Mutations in an antibody Fv modelled against a bacterial NIL domain-containing protein

The target was a bacterial NIL domain-containing protein, or one domain of it: MARMRVRLTFPSELVQQPIIYRLVKDFDIVPNIRRADVRADHGWMVLELEAAEDGLERGVAWLKTQGVTVDPIERDVVLP

The starting design was an antibody Fv: VH: QVQLQESGAEVMKPGASVKISCKATGYTFTNLIMEWVKQRPGHGLEWIGEIKIQKGTTYYNEKFKGKATFTADTSSNTAYMQLSSLTSEDSAVYYCARTDGLVFYWGQGTTLTVSS VL: DIELTQSPATLSVTPGDSVSLSCRASQSVYRNLHWYQQKSHESPRLLIKYISILESGIPSRFSGSGSGTDFTLSINSVETEDFGMYFCQQTLSDPTTFGGGTKLEIK

Predicted structure:
């Protein structure tokens, strides 16, 4: 299990898409919303993401294909 | 590289049930999602649903609820689809597929023929 | 459900021709549109993901374009191995759905 904190910035077309749902459902990422500002023509979120390392890697890659800007703020790694 | 191997072709009578398997080998993801798709001539490709093999969680297309049932064997990375109460409309090629970034990578398909 | 309409249903061409295949969605799917090739008696093969990203191992004569509801798969200089069915898929909304396909056949 790994953890990272990211700032996601959405283009306006993505504000209406279920991005968080896909992260949970298709990548098994557990998100924790720290801050968010979502408006009609833009949005951003600060999330703490927890998943297996391959799930985080695939989920972040997927976000970038959607046009989400992903800026790491701080990376935490939980080791056994 | 992940490879998918489906069970062989089946010939069944109306009213029977059949269980199709899809084994994943070379698996590199922590959680494998297995998709199931039906293909008939003239009806194109229809998504049946999916199963998360490790967790056993299932999601069904509403059109196939009551027809299809998914199970999995985590020790062998094998997904199963059972089709119940077979009719001639169930005659089709059935694909399993794995996803990576929501796109599909397909198995070879299993042909099911339902006839009296 | 989001309906995908592919046109033409059949496209007859000579090897060497350049072609475009259309996929139209009943509502915007944003970037969530993918293309598969299916040759006779084979399973579908991923060609292009997310409108325009060419899958590894796919020849560069294949390309994708479009946005929102209107998408195009282009094949520059068709080769004999390209004949078969082409399907689009949307993954924005459950259930994921496929177009009815375009058959590319030799003239």
């Amino acid at each position: 299990m790994a953890r990272m904190r990211v700032r996601l910035t959405f283009p306006s077309e993505l504000v209406q898409q279920p991005i968080i749902y896909r992260l949970v459902k298709d990548f098994d990422i557990v998100p924790n919303i720290r801050r968010a500002d979502v408006r009609a023509d833009h949005g951003w979120m600060v999330l703490e993401l927890e998943a297996a390392e391959d799930g985080l890697e695939r989920g972040v890659a997927w976000l970038k294909t959607q046009g989400v800007t992903v800026d790491p703020i701080e990376r935490d790694v939980v080791l056994p | 590289q992940v490879q998918l191997q489906e069970s062989g072709a089946e010939v069944m009578k109306p009213g029977a049930s059949v269980k199709i398997s899809c084994k994943a080998t070379g698996y590199t993801f922590t959680n494998l999602i297995m998709e199931w798709v039906k293909q008939r001539p003239g009806h194109g490709l229809e998504w049946i649903g999916e199963i998360k093999i490790q967790k056993g969680t299932t999601y069904y297309n509403e059109k196939f609820k009551g027809k299809a049932t998914f199970t999995a064997d985590t020790s062998s990375n094998t997904a199963y689809m059972q089709l119940s109460s077979l009719t001639s409309e169930d005659s089709a090629v059935y694909y399993c597929a794995r996803t990576d970034g929501l796109v599909f990578y397909w198995g070879q398909g299993t042909t099911l023929t339902v006839s009296s | 459900d989001i309906e995908l309409t592919q046109s033409p249903a059949t496209l007859s061409v000579t090897p060497g021709d350049s072609v475009s295949l259309s996929c139209r969605a009943s509502q915007s799917v944003y970037r969530n549109l993918h293309w598969y090739q299916q040759k006779s008696h084979e399973s579908p093969r991923l060609l292009i993901k997310y409108i325009s990203i060419l899958e590894s191992g796919i020849p560069s004569r294949f390309s994708g374009s479009g946005s929102g509801t209107d998408f195009t798969l282009s094949i520059n200089s068709v080769e004999t191995e390209d004949f078969g069915m082409y399907f689009c898929q949307q993954t924005l909304s459950d259930p994921t759905t496929f177009g009815g396909g375009t058959k590319l056949e030799i003239k």

Every structure and every statement about binding here came from computation, not measurement. Residues are numbered sequentially along each chain.

The Fv lay across a largely helical surface. Its heavy chain set Glu50 against target Lys25, and Lys52 and Lys55 against target Asp28, while Leu102 rested on target Arg22, Asp26, Phe27 and Trp62. The light chain reached from target Glu13 and Gln17 to Thr65 and Gln66. Each trial was compared with the parent sequence, the best design up to that point.

Trial 1. In CDR-L3, light leucine 92, which packed on target Gln17 and hydrogen-bonded through its backbone to Arg22, was changed to tryptophan. The variant was predicted to bind better and became the parent sequence. Tryptophan kept both contacts and also reached target Ile19, while light Tyr30 gained target Leu14. The larger ring probably covered more nonpolar surface, outweighing contacts lost elsewhere.

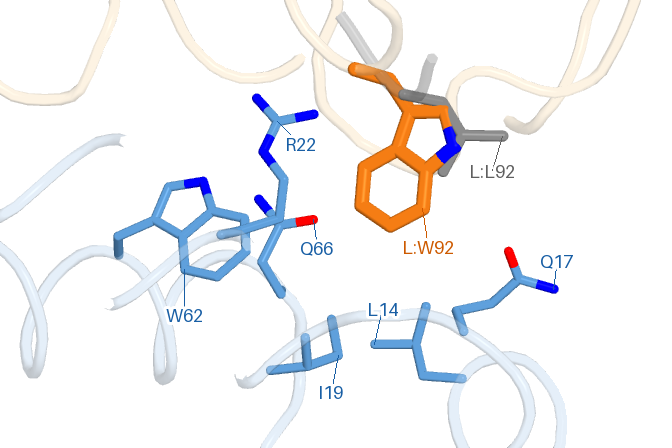
Light leucine 92 to tryptophan near target Gln17, Ile19 and Arg22, with the old side chain gray, the new one orange and the target blue. These views use one predicted model apiece and draw its polar contacts as dashes; a bond that most other predictions lack is treated as absent in the text.

Trial 2. Light isoleucine 53, in CDR-L2 and without steady target contact, was mutated to glutamine. Predicted binding was essentially unchanged. Glutamine only grazed target Thr65, suggesting a peripheral position.

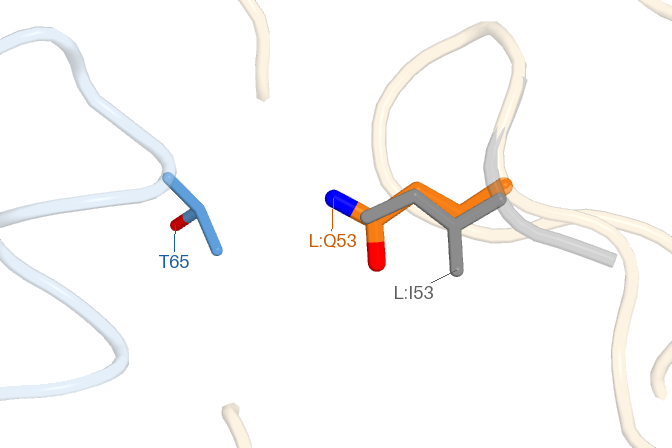
Light isoleucine 53 to glutamine beside target Thr65.

Trial 3. Four mutations were combined: heavy threonine 30 to phenylalanine, heavy isoleucine 33 to threonine, light tyrosine 30 to lysine and light tyrosine 50 to arginine. On the target, the old residues had respectively engaged Ala52 and Asp54, brushed Asp26, covered Glu13, Leu14 and Gln17, and rested on Trp62 and Thr65. The variant came out far behind in the prediction. It had no reliable pose, and no single mutation could be blamed.

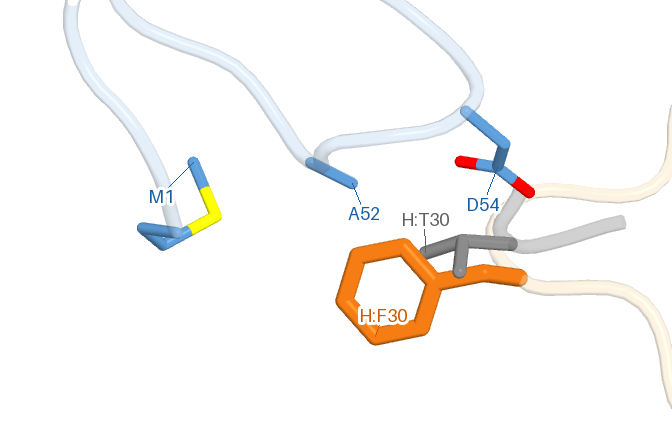
Heavy threonine 30 to phenylalanine, overlaid on the earlier pose near target Ala52 and Asp54.

Trial 4. Light threonine 91, whose backbone hydrogen-bonded to target Arg22, was changed to serine. This made little difference to predicted binding. Serine only brushed Arg22, so the bond and the threonine methyl group seemed dispensable.

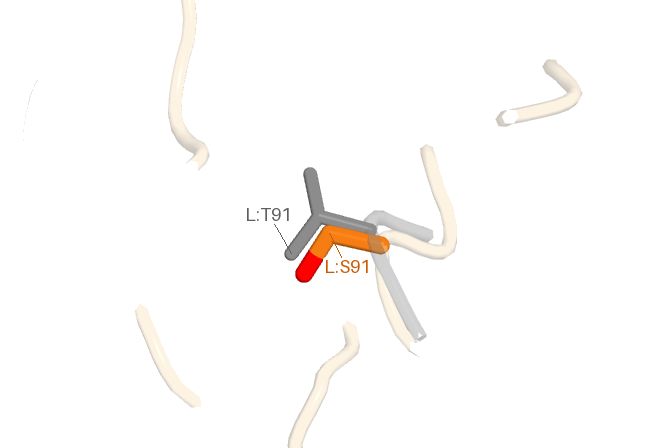
Light threonine 91 to serine, with no target residue near enough to draw.

Trial 5. In CDR-H1, heavy threonine 30 was mutated to valine. It had packed on target Ala52 and hydrogen-bonded to Asp54 through both backbone and side chain. The mutation was predicted to impair binding. Valine, similar in shape but lacking the hydroxyl, kept only Ala52; losing all hold on Asp54 was the likely cost.

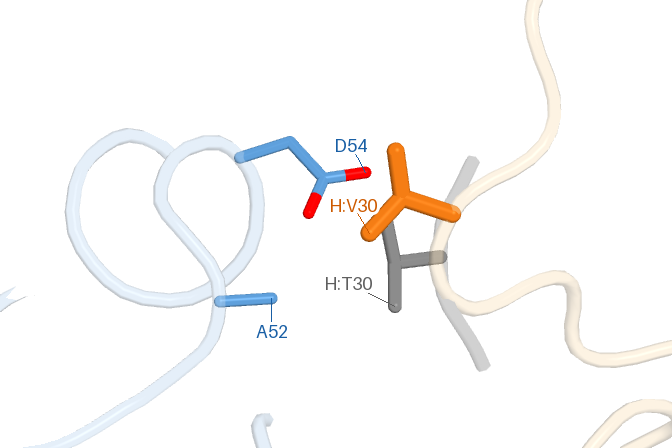
Heavy threonine 30 to valine beside target Ala52 and Asp54.

Trial 6. Light arginine 31 in CDR-L1, only lightly touching target Thr65 in the parent sequence, was changed to serine. The variant was predicted to bind far worse. No dependable pose emerged, and so faint an original contact did not explain the loss.

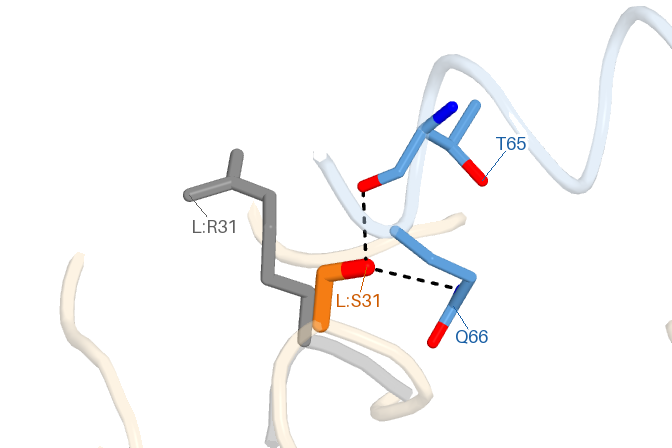
Light arginine 31 to serine near target Thr65 and Gln66.

Trial 7. Light tyrosine 30, lying on target Glu13, Leu14 and Gln17, was replaced with glutamate. This was predicted to impair binding severely, and the complex could not be placed with confidence. Removing the ring probably sacrificed packing, and the new negative charge may have repelled Glu13.

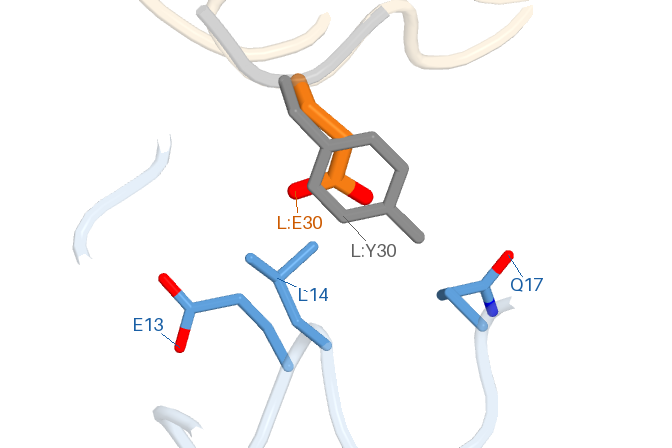
Light tyrosine 30 to glutamate, overlaid on the earlier pose near target Glu13, Leu14 and Gln17.

Trial 8. Light tyrosine 50 to aspartate was paired with light aspartate 94 to tyrosine. The tyrosine had packed on target Trp62 and Thr65, and the aspartate had formed a salt bridge with target Lys25. The pair came out far behind in the prediction, with an uncertain pose. Either placing a charge against Trp62 or removing the salt bridge could have contributed.

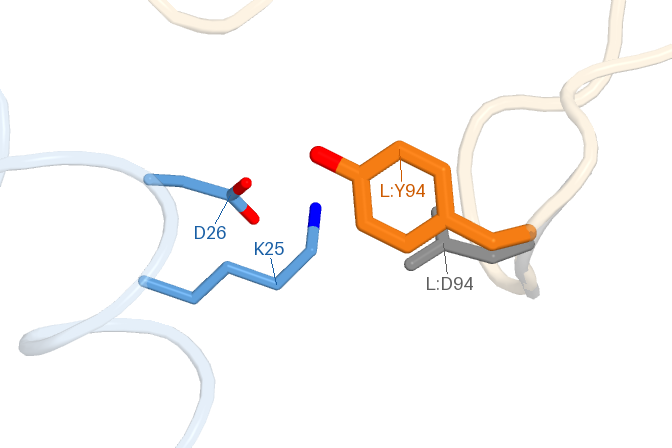
Light aspartate 94 to tyrosine, overlaid on the earlier pose near target Lys25 and Asp26.

Trial 9. Heavy threonine 30 to tyrosine accompanied three light mutations: threonine 91 to lysine, tryptophan 92 to glutamate and serine 93 to glutamine. Heavy Thr30 had held target Ala52 and Asp54; light Thr91 and Trp92 had bonded to target Arg22, the latter also covering Gln17 and Ile19; light Ser93 had no steady partner. The variant was predicted to bind much worse. Heavy Tyr30 lost Asp54, light Glu92 hydrogen-bonded to Gln17 but lost Ile19, and light Lys91 brought positive charge close to target Arg22 and Lys25. Any of these might have been costly.

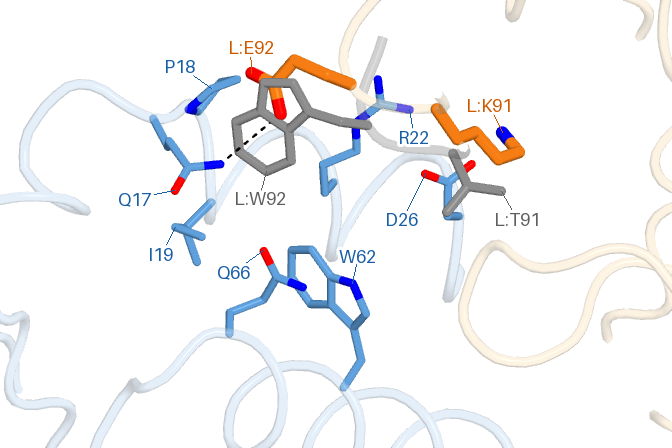
Light tryptophan 92 to glutamate and threonine 91 to lysine near target Gln17, Ile19 and Arg22.

Trial 10. Heavy glutamate 50 to tryptophan was combined with light tyrosine 30 to histidine, threonine 91 to tyrosine and aspartate 94 to glutamate. Both original acids had paired with target Lys25, Tyr30 had covered target Glu13, Leu14 and Gln17, and Thr91 had bonded to target Arg22. Together the mutations were predicted to impair binding greatly. Light Glu94 kept its salt bridge, but heavy Trp50 merely packed on Lys25, light His30 lost Gln17 and light Tyr91 lost the backbone bond. These losses may have added up.

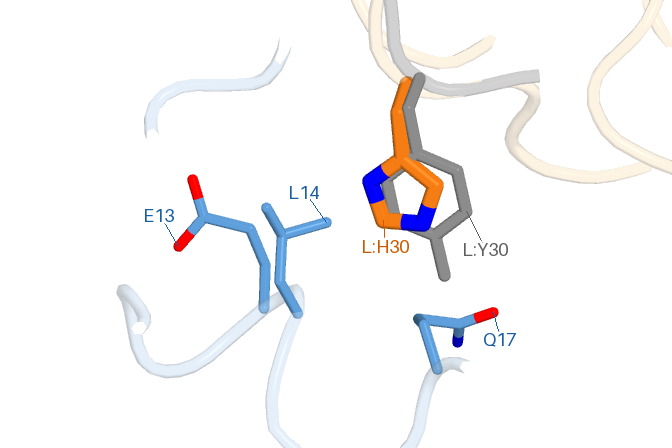
Light tyrosine 30 to histidine beside target Glu13, Leu14 and Gln17.

Trial 11. In CDR-H3, heavy leucine 102, packed on target Asp26, Phe27 and Trp62, was mutated to threonine. The prediction placed it level with the parent sequence. Threonine only skimmed Asp26 and Trp62, so the leucine's packing apparently mattered less than its central location suggested.

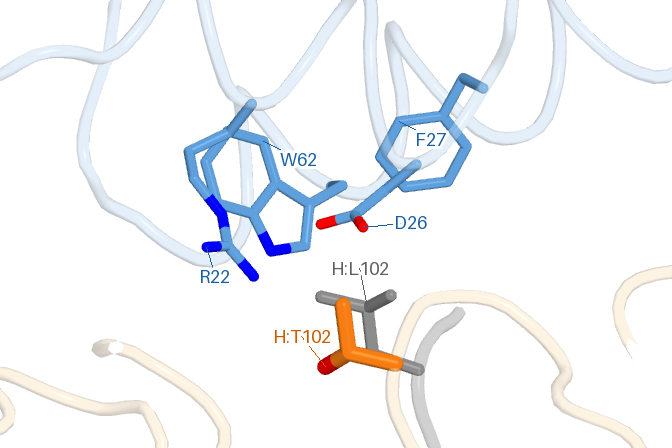
Heavy leucine 102 to threonine near target Asp26, Phe27 and Trp62.

Trial 12. Heavy threonine 30 to isoleucine was paired with light tyrosine 50 to alanine, altering the residues on target Ala52 and Asp54 and on target Trp62 and Thr65, respectively. The pair came out ahead in the prediction and was carried forward. Unlike valine, isoleucine kept the backbone bond to Asp54 and packed against it, perhaps compensating for the missing hydroxyl. Alanine hardly reached Thr65, while heavy Leu102 shifted its contact from target Asp26 to Thr65. Neither mutation could be credited alone.

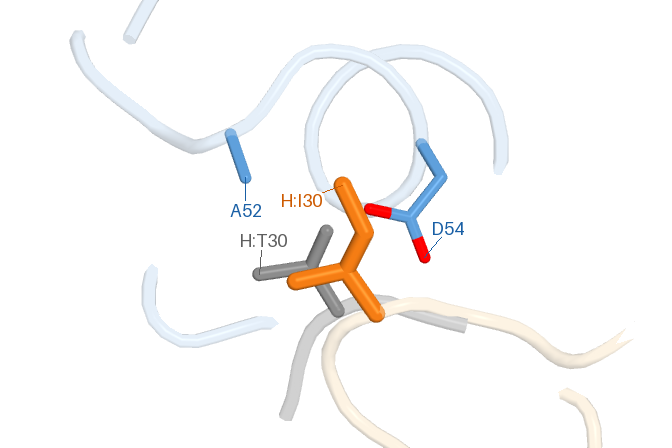
Heavy threonine 30 to isoleucine beside target Ala52 and Asp54.

Trial 13. Heavy glycine 101 in CDR-H3, in faint contact with target Arg22, Phe27 and Trp62, was changed to isoleucine. The variant was predicted to bind worse. Isoleucine packed on target Arg58 and Trp62, and heavy Asp100 gained a salt bridge to Arg58, while heavy Leu102 left Thr65 for Asp26. These contacts did not readily explain the decline.

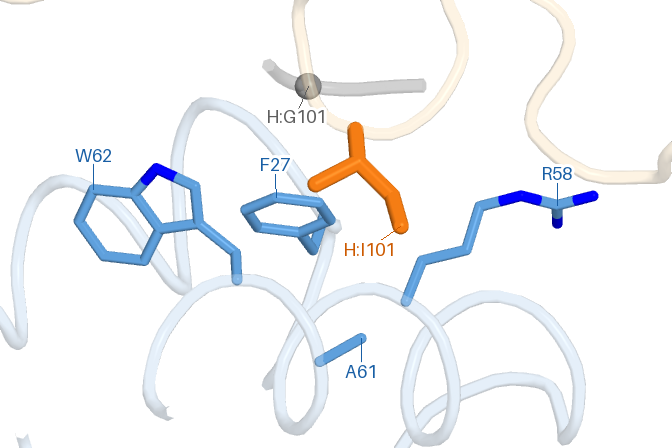
Heavy glycine 101 to isoleucine near target Phe27, Arg58 and Trp62.

Trial 14. The mutations were heavy phenylalanine 29 to serine and threonine 99 to leucine, with light tyrosine 30 to phenylalanine and tryptophan 92 to serine. Phe29 had rested on target Arg58, Thr99 had no steady contact, Tyr30 had covered target Glu13 and Leu14 and hydrogen-bonded to Gln17, and Trp92 had packed on target Gln17, Ile19 and Trp62. The combination came out far behind in the prediction. Although heavy Leu99 reached target Asp26, both serines lost the packing, and light Phe30 shifted to target Gln16 and Gln17 without the hydrogen bond. The reduced aromatic coverage was a plausible cause.

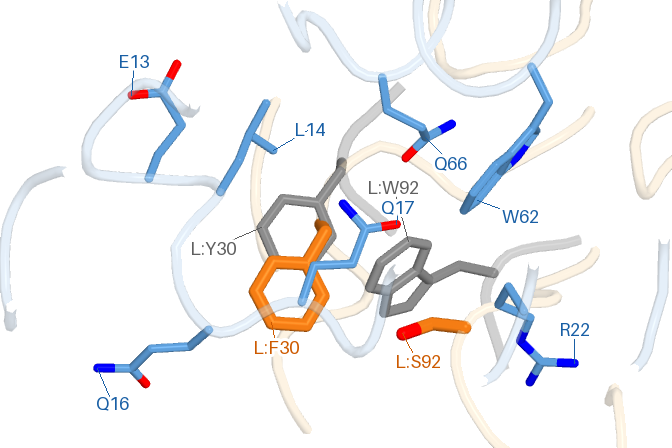
Light tyrosine 30 to phenylalanine and tryptophan 92 to serine near target Leu14, Gln17 and Trp62.

Trial 15. Light isoleucine 53 to glutamine was tried in the newer parent sequence, where the isoleucine still lacked a steady partner. Predicted binding again stayed about the same, and glutamine merely brushed target Thr65.

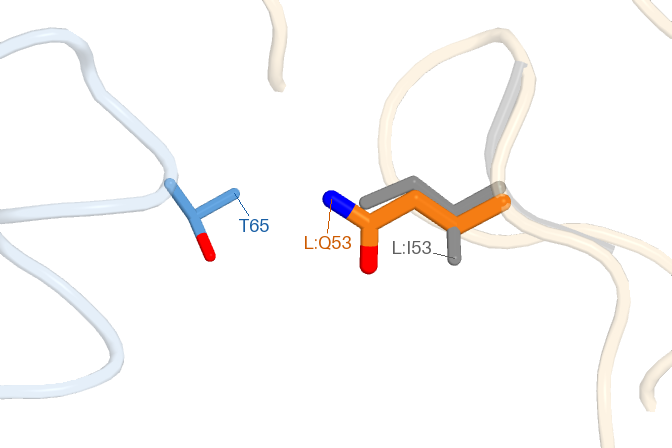
Light isoleucine 53 to glutamine near target Thr65.

Trial 16. Light asparagine 32 in CDR-L1, hydrogen-bonded to target Gln66, was mutated to threonine. This was predicted to impair binding sharply. Threonine also bonded to Gln66, so the contacts left the result unexplained.

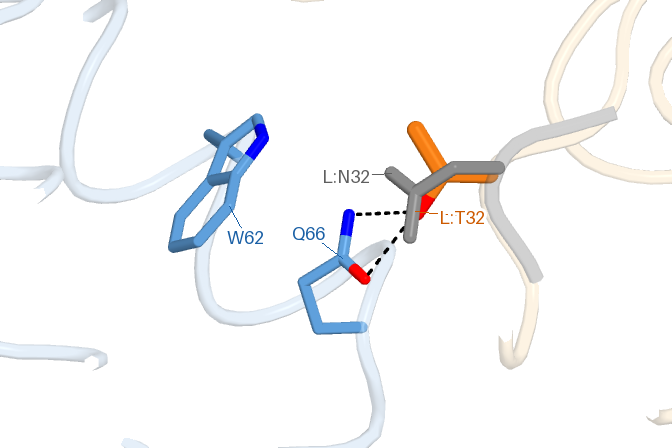
Light asparagine 32 to threonine near target Trp62 and Gln66.

Trial 17. Heavy phenylalanine 29 to tyrosine and glycine 101 to isoleucine were combined with light alanine 50 to tyrosine and isoleucine 53 to glutamine. Phe29 had packed on target Arg58; Gly101 had grazed target Arg22, Phe27 and Trp62; Ala50 had grazed target Thr65; Ile53 had no steady contact. The variant was predicted to bind better and became the parent sequence. Heavy Tyr29 added packing on target Asp54 and a hydrogen bond to Arg58, which heavy Asp100 and Ile101 also engaged. Ile101 and the restored light Tyr50 both packed on Trp62, while light Gln53 stayed free. Since Ile101 alone had been unfavorable, its value may have depended on the accompanying mutations, whose shares could not be separated.

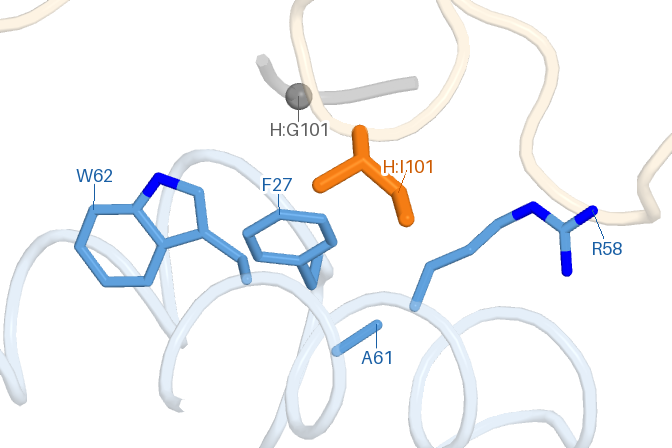
Heavy glycine 101 to isoleucine among target Phe27, Arg58, Ala61 and Trp62.

Trial 18. Heavy isoleucine 30, packed on target Ala52 and Asp54 with a backbone bond to the latter, was returned to threonine. The two were about even in the prediction, so isoleucine stayed. Threonine kept the backbone bond and exchanged packing on Asp54 for a side-chain hydrogen bond, apparently an equal trade.

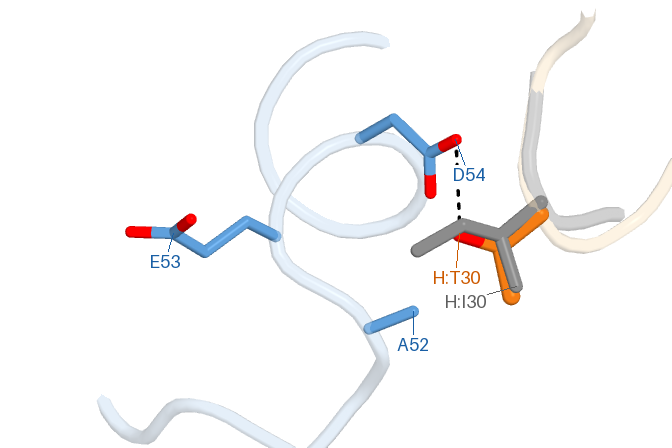
Heavy isoleucine 30 to threonine near target Ala52, Glu53 and Asp54.

The best design was that of trial 17, differing from the start by heavy Tyr29, Ile30 and Ile101 and light Gln53 and Trp92. It had a confidently modelled interface and was predicted to bind far better than the starting design.

Its sequence was: VH: QVQLQESGAEVMKPGASVKISCKATGYTYINLIMEWVKQRPGHGLEWIGEIKIQKGTTYYNEKFKGKATFTADTSSNTAYMQLSSLTSEDSAVYYCARTDILVFYWGQGTTLTVSS VL: DIELTQSPATLSVTPGDSVSLSCRASQSVYRNLHWYQQKSHESPRLLIKYISQLESGIPSRFSGSGSGTDFTLSINSVETEDFGMYFCQQTWSDPTTFGGGTKLEIK

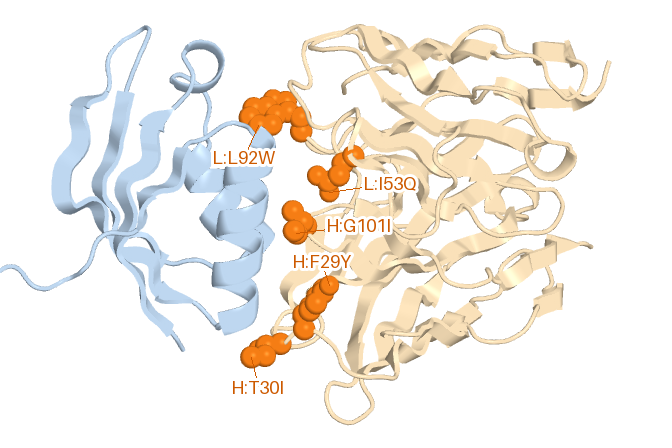
The final complex, with the target pale blue, the binder pale orange and side chains that differ from the start as orange spheres.

For this target, the predictions favored aromatic coverage around Leu14, Gln17 and Ile19, supplied by light Tyr30 and Trp92, and retention of light Arg31 and Asn32 beside target Gln66. At heavy position 30 they favored threonine or isoleucine, both of which held target Asp54. Heavy Tyr29 and Ile101 with light Tyr50, around target Arg58 and Trp62, were favored as part of a combination. The best model also kept complementary charges: heavy Glu50 and light Asp94 at target Lys25, heavy Lys52 and Lys55 at target Asp28, and heavy Asp100 at target Arg58. Light positions 53 and 91 and heavy position 102 tolerated glutamine, serine and threonine, respectively. The predictions argued against an acid at light position 30, valine at heavy position 30 and heavy Ile101 introduced alone. Less directly, since the evidence came from combined mutations, they discouraged shrinking light Trp92, removing the acids facing target Lys25 or adding positive charge near target Arg22.